A protein surface that mixes charged and amide side chains with scattered nonpolar ones poses an awkward problem. Its polar groups are already content in water, so a binder must offer them new partners while finding enough hydrocarbon to bury. The site considered here, on the putative HNH nuclease YajD from Bacteroidales, is such a surface, and the binder is a 112-residue nanobody. All the structures and effects described come from computer prediction rather than measurement, and real binding may differ.

The target sequence is: MKARNKQYTELLNCTRWRNLRNTYLVSQPLCERCLQQGKTTPATEVHHIQPLENYINTPERMKALAYDPSNLQALCHACHVQVHIELKSKSKKATKERNKQLTELFVKKFFT

The starting nanobody is: EVQLVESGGGLVQAGGSLRLSCVASGITDIRNTMAWYRQPPGNERDWVATIRLYGAAYADSVKGRFTVSRDNAKNTLYLQMNSLEPEDTATYYCWDLQNEIWGQGTLVTVSS

Structure prediction before any mutation:
Amino acid sequence: MKARNKQYTELLNCTRWRNLRNTYLVSQPLCERCLQQGKTTPATEVHHIQPLENYINTPERMKALAYDPSNLQALCHACHVQVHIELKSKSKKATKERNKQLTELFVKKFFT
Amino acid sequence: EVQLVESGGGLVQAGGSLRLSCVASGITDIRNTMAWYRQPPGNERDWVATIRLYGAAYADSVKGRFTVSRDNAKNTLYLQMNSLEPEDTATYYCWDLQNEIWGQGTLVTVSS
């Protein structure tokens, strides 16, 4: 068991998370990705839109995003698996894009 | 410069209605996942509503009374609040999940 994963695991292995997850699924009972495709499929899982793994080095932000309802998405199992596959294959591209966006924000701030 | 600017707060009688606005500028794109939060006097900030590309989600306490929407041409997020109750008294904040930016807040006071 890795030390970084311990903080992540503790945030999601507690009563606060279980209550939030269950309440959110009652509020959003259908898979949100399937709905976008015109399908009605029950949601059974909750995904963090901003992945918590990207915030291991900033634990206070990781905790805030873990329990932030605006950072939640209700998914069926198949869509949740697909989202994780997509995130894994896009991690290198996303890093390059974030660096590009940060550069553009810097230019806008100081040269406009 | 990145900013979210809320407006439309004020004093209203119980049973009344208000419409809040949140104008986004800079890197904030209203098509991002956007949310409304509120902070009642002396309490923690509570989630109210989220709007995504495909739809919206609401806290149980506001379902059926509040509606979140957006106008992409004006880069503006709205919160229509109907059937207001004294418990809705709070400072209301706009939140951009992707950029992790808060607005300044607009105060709503509901008198009985």

Residues are numbered sequentially along each chain, not by an antibody scheme. Each design is made from, and compared with, the best one so far, called the working design. At first this is the starting nanobody, which has no reliable placement on the target.

Does L97F leave binding intact? The binder's Leu97 lies in CDR3, with no target partners that can be assigned. No, the replacement is predicted to impair binding. Phenylalanine keeps the position nonpolar while adding a broad, rigid ring, but the nanobody's placement stays too uncertain to identify a clash.

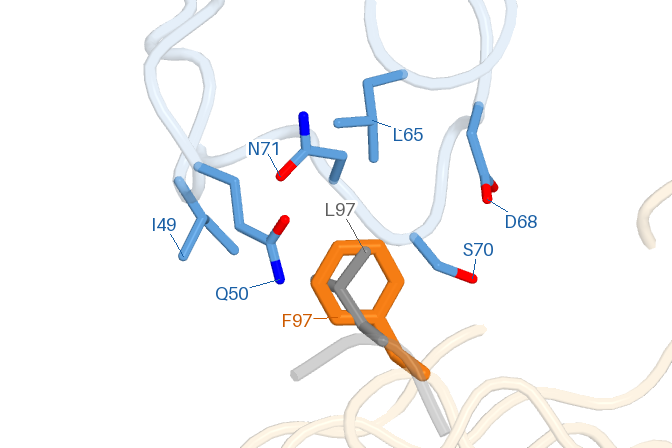
L97F is shown with the old side chain in gray, the new one in orange and target residues, including Ile49, Gln50 and Asn71, in blue. Only one of the repeated predictions is pictured each time, with dashes for its possible hydrogen bonds; the text counts only contacts that most of the models share.

Would you expect R52I to help this binder engage the target? Arg52 is in CDR2, and what it touches is unclear. No, the change should hinder predicted engagement. Isoleucine gives up a positive charge and several hydrogen bond donors, which could matter against a polar surface, though no dependable complex emerges to show it.

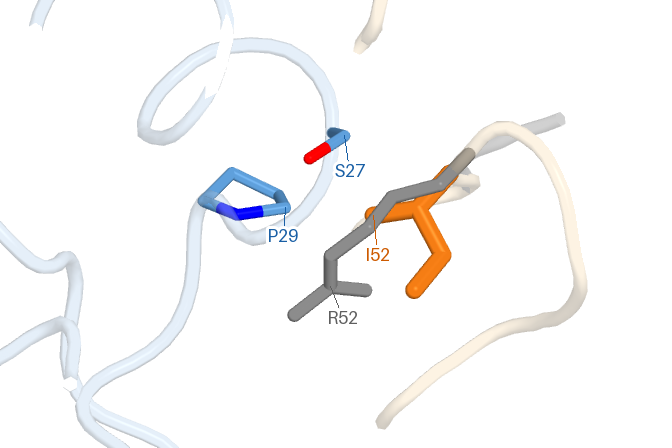
R52I is shown with target Ser27 and Pro29, the old binder overlaid on the new pose.

Is L97E expected to be affinity-enhancing or affinity-reducing? This puts an acid in place of the CDR3 leucine, whose contacts are undefined. It is expected to be reducing. The glutamate has no clear partner, and a carboxylate is costly to take out of water, which is one possible reason.

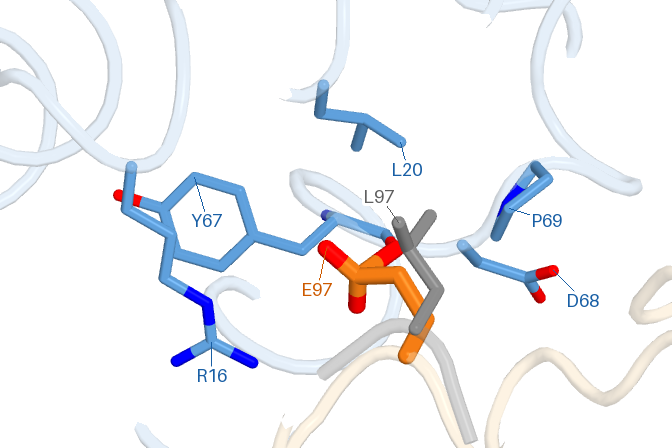
L97E is shown with target Arg16, Tyr67 and Asp68, the old binder overlaid on the new pose.

What is the expected binding outcome of T33I? Thr33 belongs to CDR1 and has no established contact. Binding is predicted to diminish. Isoleucine keeps the branched shape of threonine but loses its hydroxyl; with neither design settled on the target, contacts cannot explain the result.

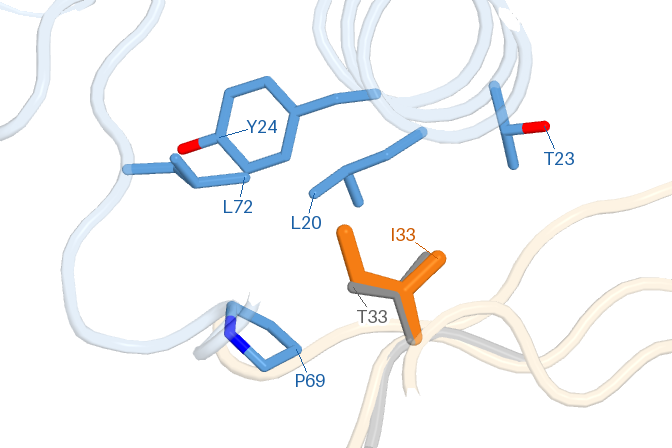
T33I is shown with target Leu20, Tyr24 and Pro69, the old binder overlaid on the new pose.

Does Q98R leave binding intact? The neutral amide of Gln98, in CDR3, cannot be paired with any target residue. No, modelled binding suffers. Arginine brings extra length and a positive charge without giving the nanobody a definite position, and the cause remains open.

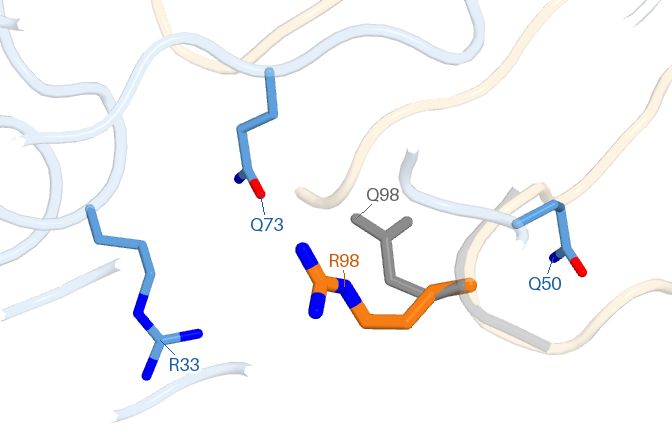
Q98R is shown with target Arg33, Gln50 and Gln73, the old binder overlaid on the new pose.

Would you expect R52K with E100R to help engagement? Neither Arg52 in CDR2 nor Glu100 in CDR3 has a known partner. No, the pair is predicted to hinder it, and the complex remains uncertain. One replacement keeps a positive charge and the other reverses a negative one, but their effects cannot be separated.

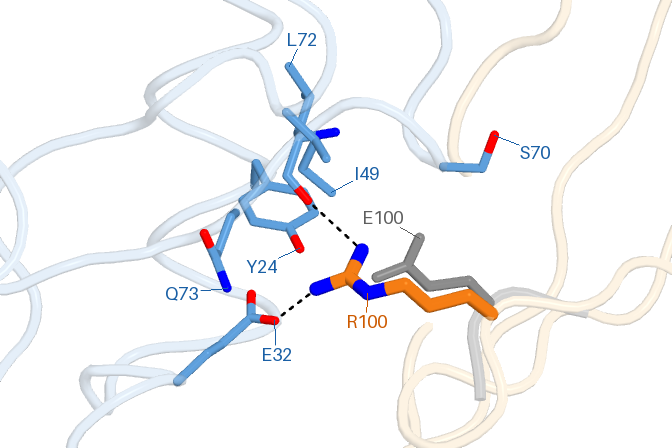
E100R is shown with target Tyr24, Glu32 and Gln73, the old binder overlaid on the new pose.

Is L97I expected to enhance or reduce affinity? Leu97, still without assigned contacts, is exchanged for its isomer. The expectation is reduced affinity. No trustworthy contacts appear, but since size and greasiness hardly change, this CDR3 position may be sensitive to where its side chain branches.

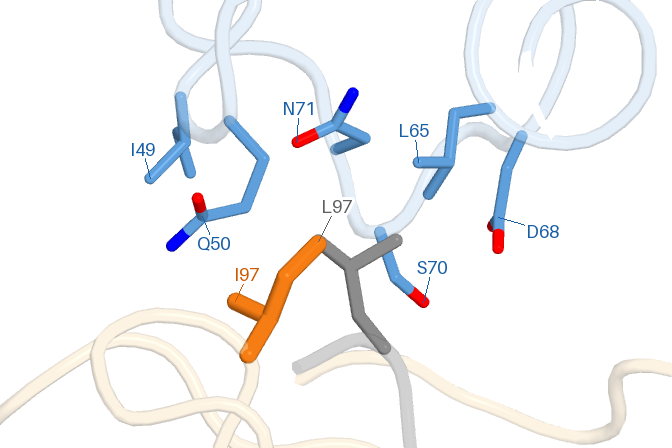
L97I is shown with target Ile49, Gln50, Leu65 and Asn71.

What is the expected outcome of I27L with A35I? Both Ile27 and Ala35 are CDR1 residues whose relation to the target is unresolved. Binding is predicted to diminish, again without a clear docking position. Reshaping one side chain and enlarging the other might disturb the nanobody's own packing, though neither can be singled out.

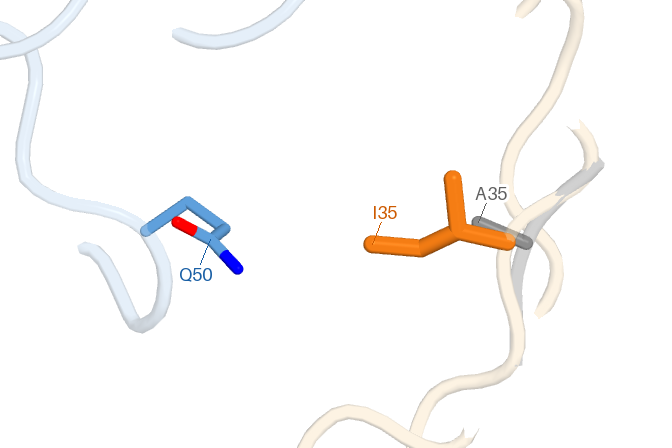
A35I is shown with target Gln50, the old binder overlaid on the new pose.

Do A56T and L97N together leave binding intact? Ala56 in CDR2 and Leu97 in CDR3 are nonpolar, with no firm contacts to describe. No, the pair impairs computed binding. Both new side chains are polar and neither finds a definite partner, so the loss could come from either.

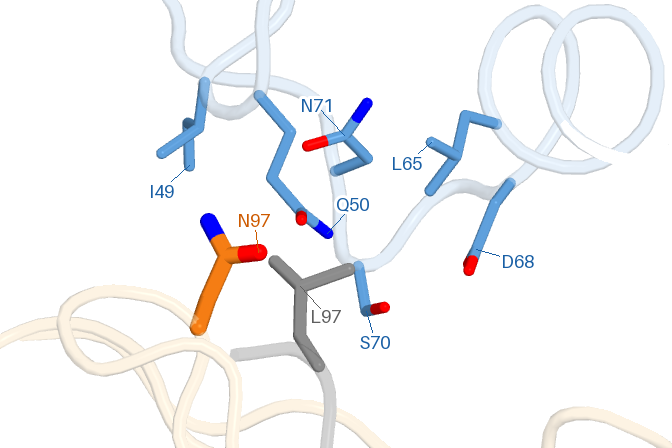
L97N is shown with target Ile49, Gln50, Asp68 and Asn71.

Would you expect L97I with E100R to help engagement? This alters two CDR3 residues, Leu97 and Glu100, whose partners are undetermined. No, it should hinder predicted engagement, and the placement is still unreliable. L97I is already unfavorable alone, and arginine at position 100 does not rescue it.

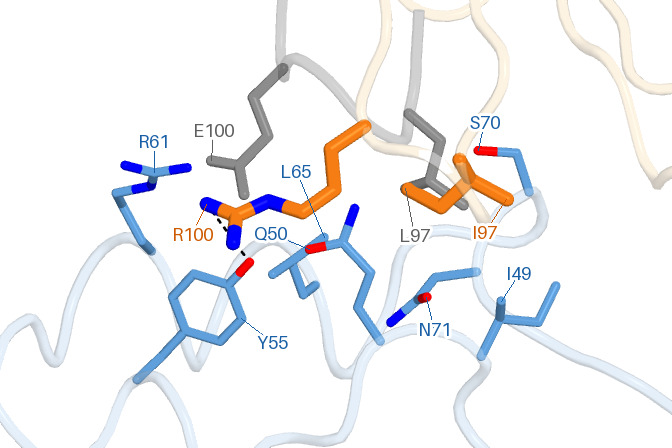
L97I and E100R are shown with target Ile49, Gln50, Tyr55 and Arg61.

Is E100L expected to be affinity-enhancing or affinity-reducing? The working design is still the starting sequence, in which the CDR3 acid Glu100 has no assignable contact. The replacement is expected to be enhancing. The nanobody now takes a defined position, with Leu100 resting against target Tyr55 and Arg61. An acid might seem the natural partner for arginine, but arginine also has a hydrocarbon stem, and together with the tyrosine ring this probably makes a ledge better suited to leucine. E100L enters the working design.

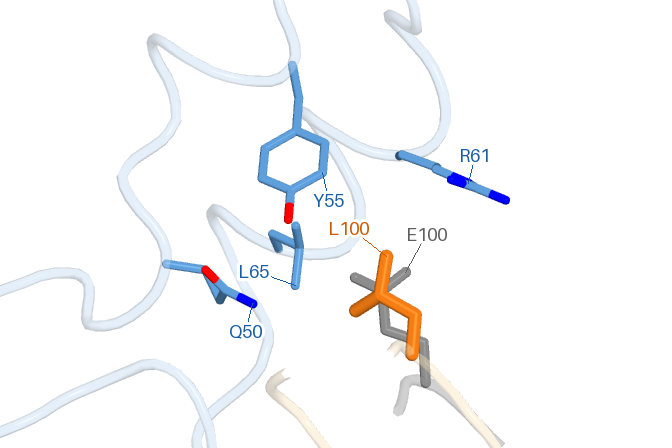
E100L is shown with target Gln50, Tyr55, Arg61 and Leu65.

What is the expected binding outcome of G55Y? The binder's Gly55, in CDR2, only grazes target Gln36. Binding is predicted to improve. The new tyrosine lies against target Gln28 and Glu32 and forms a hydrogen bond with Gln28. Other contacts shift: binder Arg52 leans on target Glu32, giving up its hydrogen bond to Tyr24 and its contact with Gln73, while binder Tyr37 leaves target Ser70. A ring covering surface that glycine cannot reach seems to outweigh those losses. G55Y is carried forward.

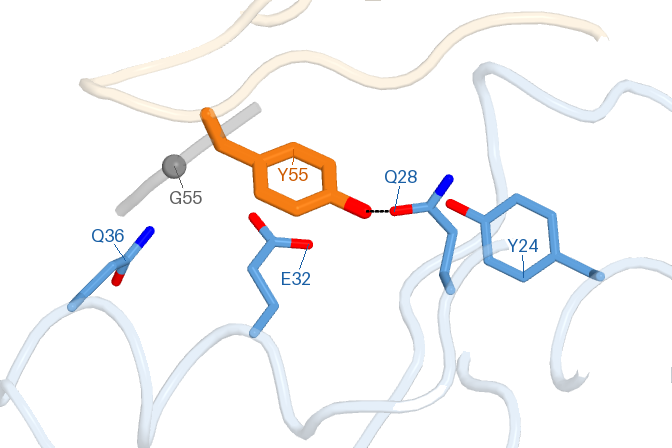
G55Y is shown with target Tyr24, Gln28, Glu32 and Gln36.

Do T50L and W95L leave binding intact? Thr50 in CDR2 sits against target Ser70, and Trp95 in CDR3 hydrogen bonds to target Asp68 and Ser70. No, predicted binding is severely impaired, and the nanobody loses its defined placement. Leucine cannot make the hydrogen bonds of tryptophan, and at position 50 it may be too bulky for a close fit to the target loop. Either or both could be responsible.

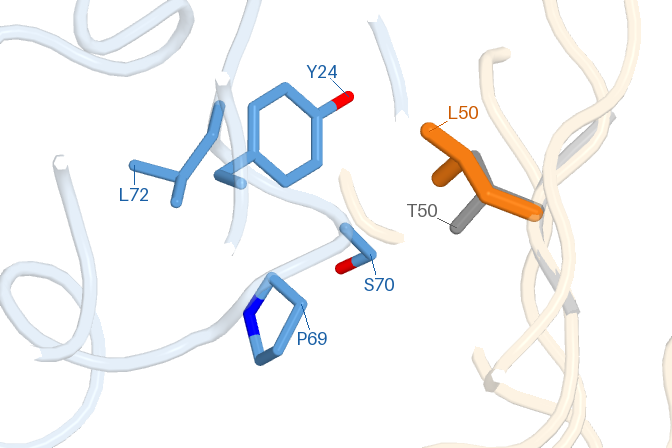
T50L is shown with target Tyr24, Pro69, Ser70 and Leu72, the variant overlaid on the earlier pose.

Would you expect A57P to help engagement? Ala57, in CDR2, makes only glancing contact with target Gln28. No, predicted engagement seems about the same. Proline fits against Gln28, the binder's Tyr58 gains a backbone hydrogen bond with that residue, and framework Tyr37 and Trp47 meet target Ser70. These added contacts bring no clear benefit, for reasons the structure does not reveal, and the working design keeps alanine.

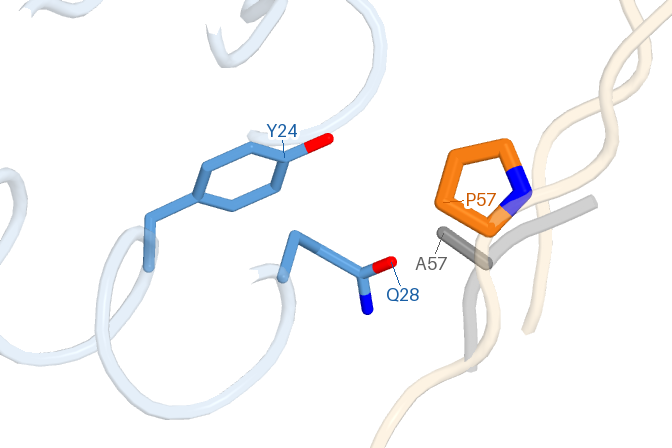
A57P is shown with target Tyr24 and Gln28.

Is A57Q with N99R expected to enhance or reduce affinity? Ala57 just brushes target Gln28, while Asn99 in CDR3 has no persistent contact with the target. The pair is expected to reduce affinity greatly, leaving no reliable complex. Both side chains grow, and one gains a charge. A residue can shape a binding loop without touching the target, so either replacement might contribute.

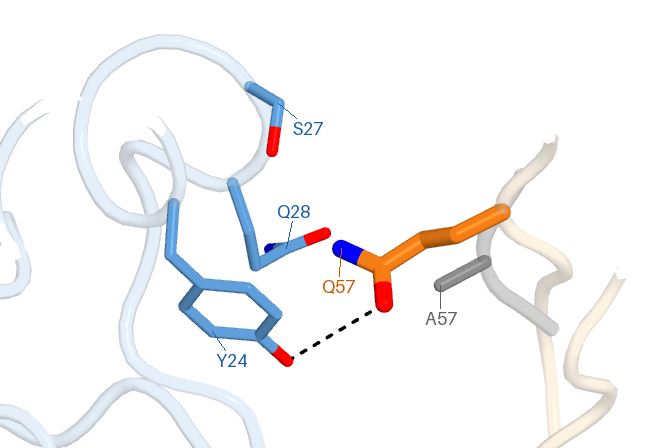
A57Q is shown with target Tyr24, Ser27 and Gln28.

What is the expected outcome of A57Q alone? The starting point is again the light touch of Ala57 on target Gln28. Binding is predicted to diminish. Gln57 hydrogen bonds to target Tyr24, and binder Tyr55 to target Glu32; binder Arg52 bonds to the backbone of target Ser70 but no longer rests on Glu32. The new bonds may not repay the cost of shedding water and rearranging. The decline is smaller than with N99R included, suggesting that Arg99 adds harm in that pair.

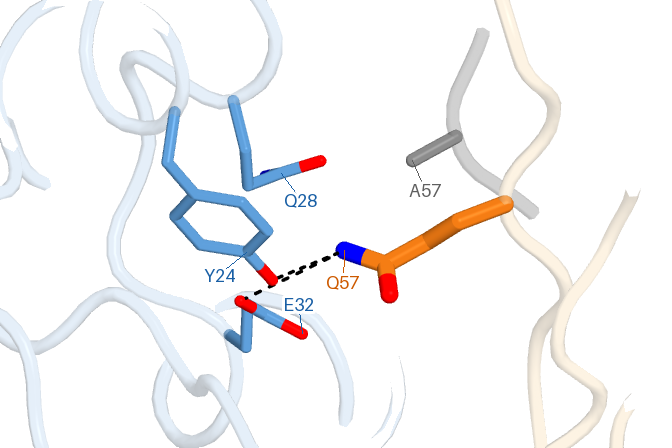
A57Q is shown with target Tyr24, Gln28 and Glu32.

Do L53P and Y55F leave binding intact? In CDR2, Leu53 scarcely reaches target Gln36, while the binder's Tyr55 covers target Gln28 and Glu32 and hydrogen bonds to Gln28. Yes, and they improve predicted binding. Pro53 remains at the fringe near Gln36, and Phe55 keeps both ring contacts without the hydrogen bond; binder Arg52 loses its packing against Glu32. The hydroxyl thus appears dispensable here. Proline may stiffen the loop, or phenylalanine may be easier to bury, but neither is tested alone. Both join the working design.

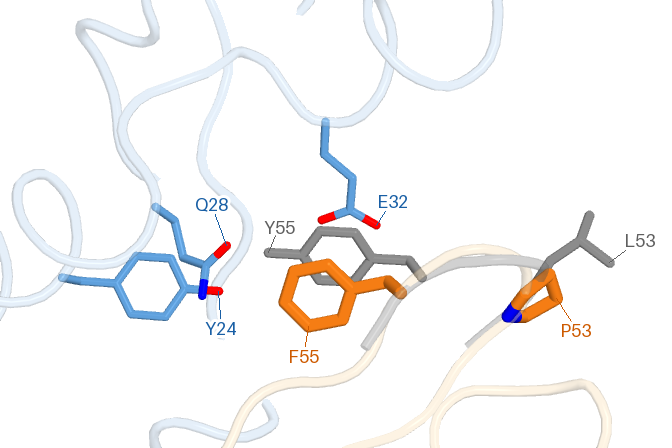
Y55F and L53P are shown with target Tyr24, Gln28 and Glu32.

Would you expect L100G to help engagement? In the working design, Leu100 of CDR3 nestles among target Tyr55, Arg61 and Leu65. No, it is predicted to hinder engagement severely, and the nanobody no longer has a dependable position. Glycine removes the side chain and loosens the backbone, so the result supports the idea that leucine anchors this end of the interface.

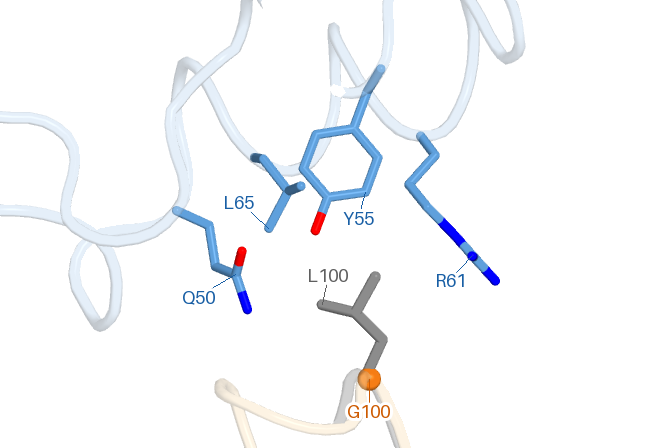
L100G is shown with target Tyr55, Arg61 and Leu65, the variant overlaid on the earlier pose.

Is T50P expected to be affinity-enhancing or affinity-reducing? Thr50, at the start of CDR2, touches target Ser70. It is expected to be strongly reducing, and no credible placement remains. Proline lacks a backbone amide hydrogen and restricts the chain's geometry, so it may distort the base of the loop as well as disturbing the Ser70 contact. The working design keeps threonine.

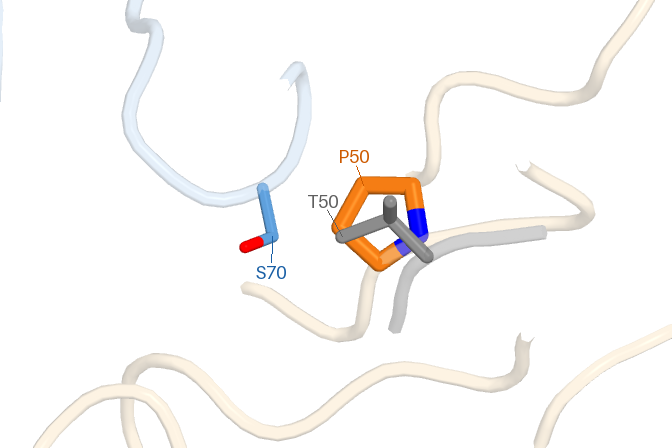
T50P is shown with target Ser70.

The best design overall carries L53P, G55F (reached by way of tyrosine) and E100L. Its predicted binding is far better than that of the starting nanobody, although the modelled interface is only moderately certain.

Its sequence is: EVQLVESGGGLVQAGGSLRLSCVASGITDIRNTMAWYRQPPGNERDWVATIRPYFAAYADSVKGRFTVSRDNAKNTLYLQMNSLEPEDTATYYCWDLQNLIWGQGTLVTVSS

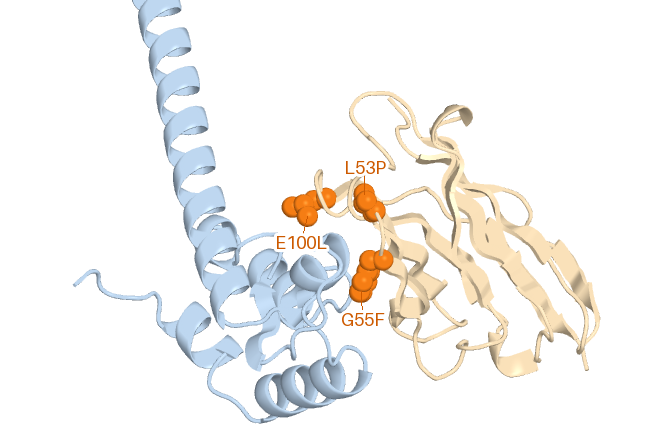
The whole final complex is shown with the target in pale blue, the binder in pale orange and the side chains that differ from the start as orange spheres.

The predictions favor a binder that places nonpolar side chains on either side of a hydrogen-bonded center. The clearest preference is for leucine at binder position 100, against target Tyr55, Arg61 and Leu65, where it outperforms glutamate and glycine. Nearby, binder Leu97 lies against target Ile49, Gln50 and Asn71, and both it and binder Gln98 make backbone hydrogen bonds with Gln50. In CDR2, position 55 favors an aromatic ring over target Gln28 and Glu32, with phenylalanine accompanied by Pro53 the best combination tried. Binder Tyr54 touches target Gln36, and binder Arg52 forms a salt bridge with target Glu32 and a hydrogen bond to the backbone of Leu72.

At the center, the target loop from Asp68 to Ser70 appears to need polar partners and a close fit. Binder Trp95 hydrogen bonds to Asp68 and Ser70, framework Tyr37 bonds to Asp68, framework Trp47 rests on Pro69, and binder Thr50 meets Ser70.

The predictions argue most strongly against glycine at 100, proline at 50, and the pairs T50L with W95L and A57Q with N99R. They also disfavor phenylalanine, isoleucine or glutamate at 97, isoleucine at 33 or 52, and arginine at 98, though those comparisons come from a nanobody with no settled placement. Nor do they reward extra hydrogen bonds for their own sake: at binder position 57, neither replacement that adds them improves on a simple alanine.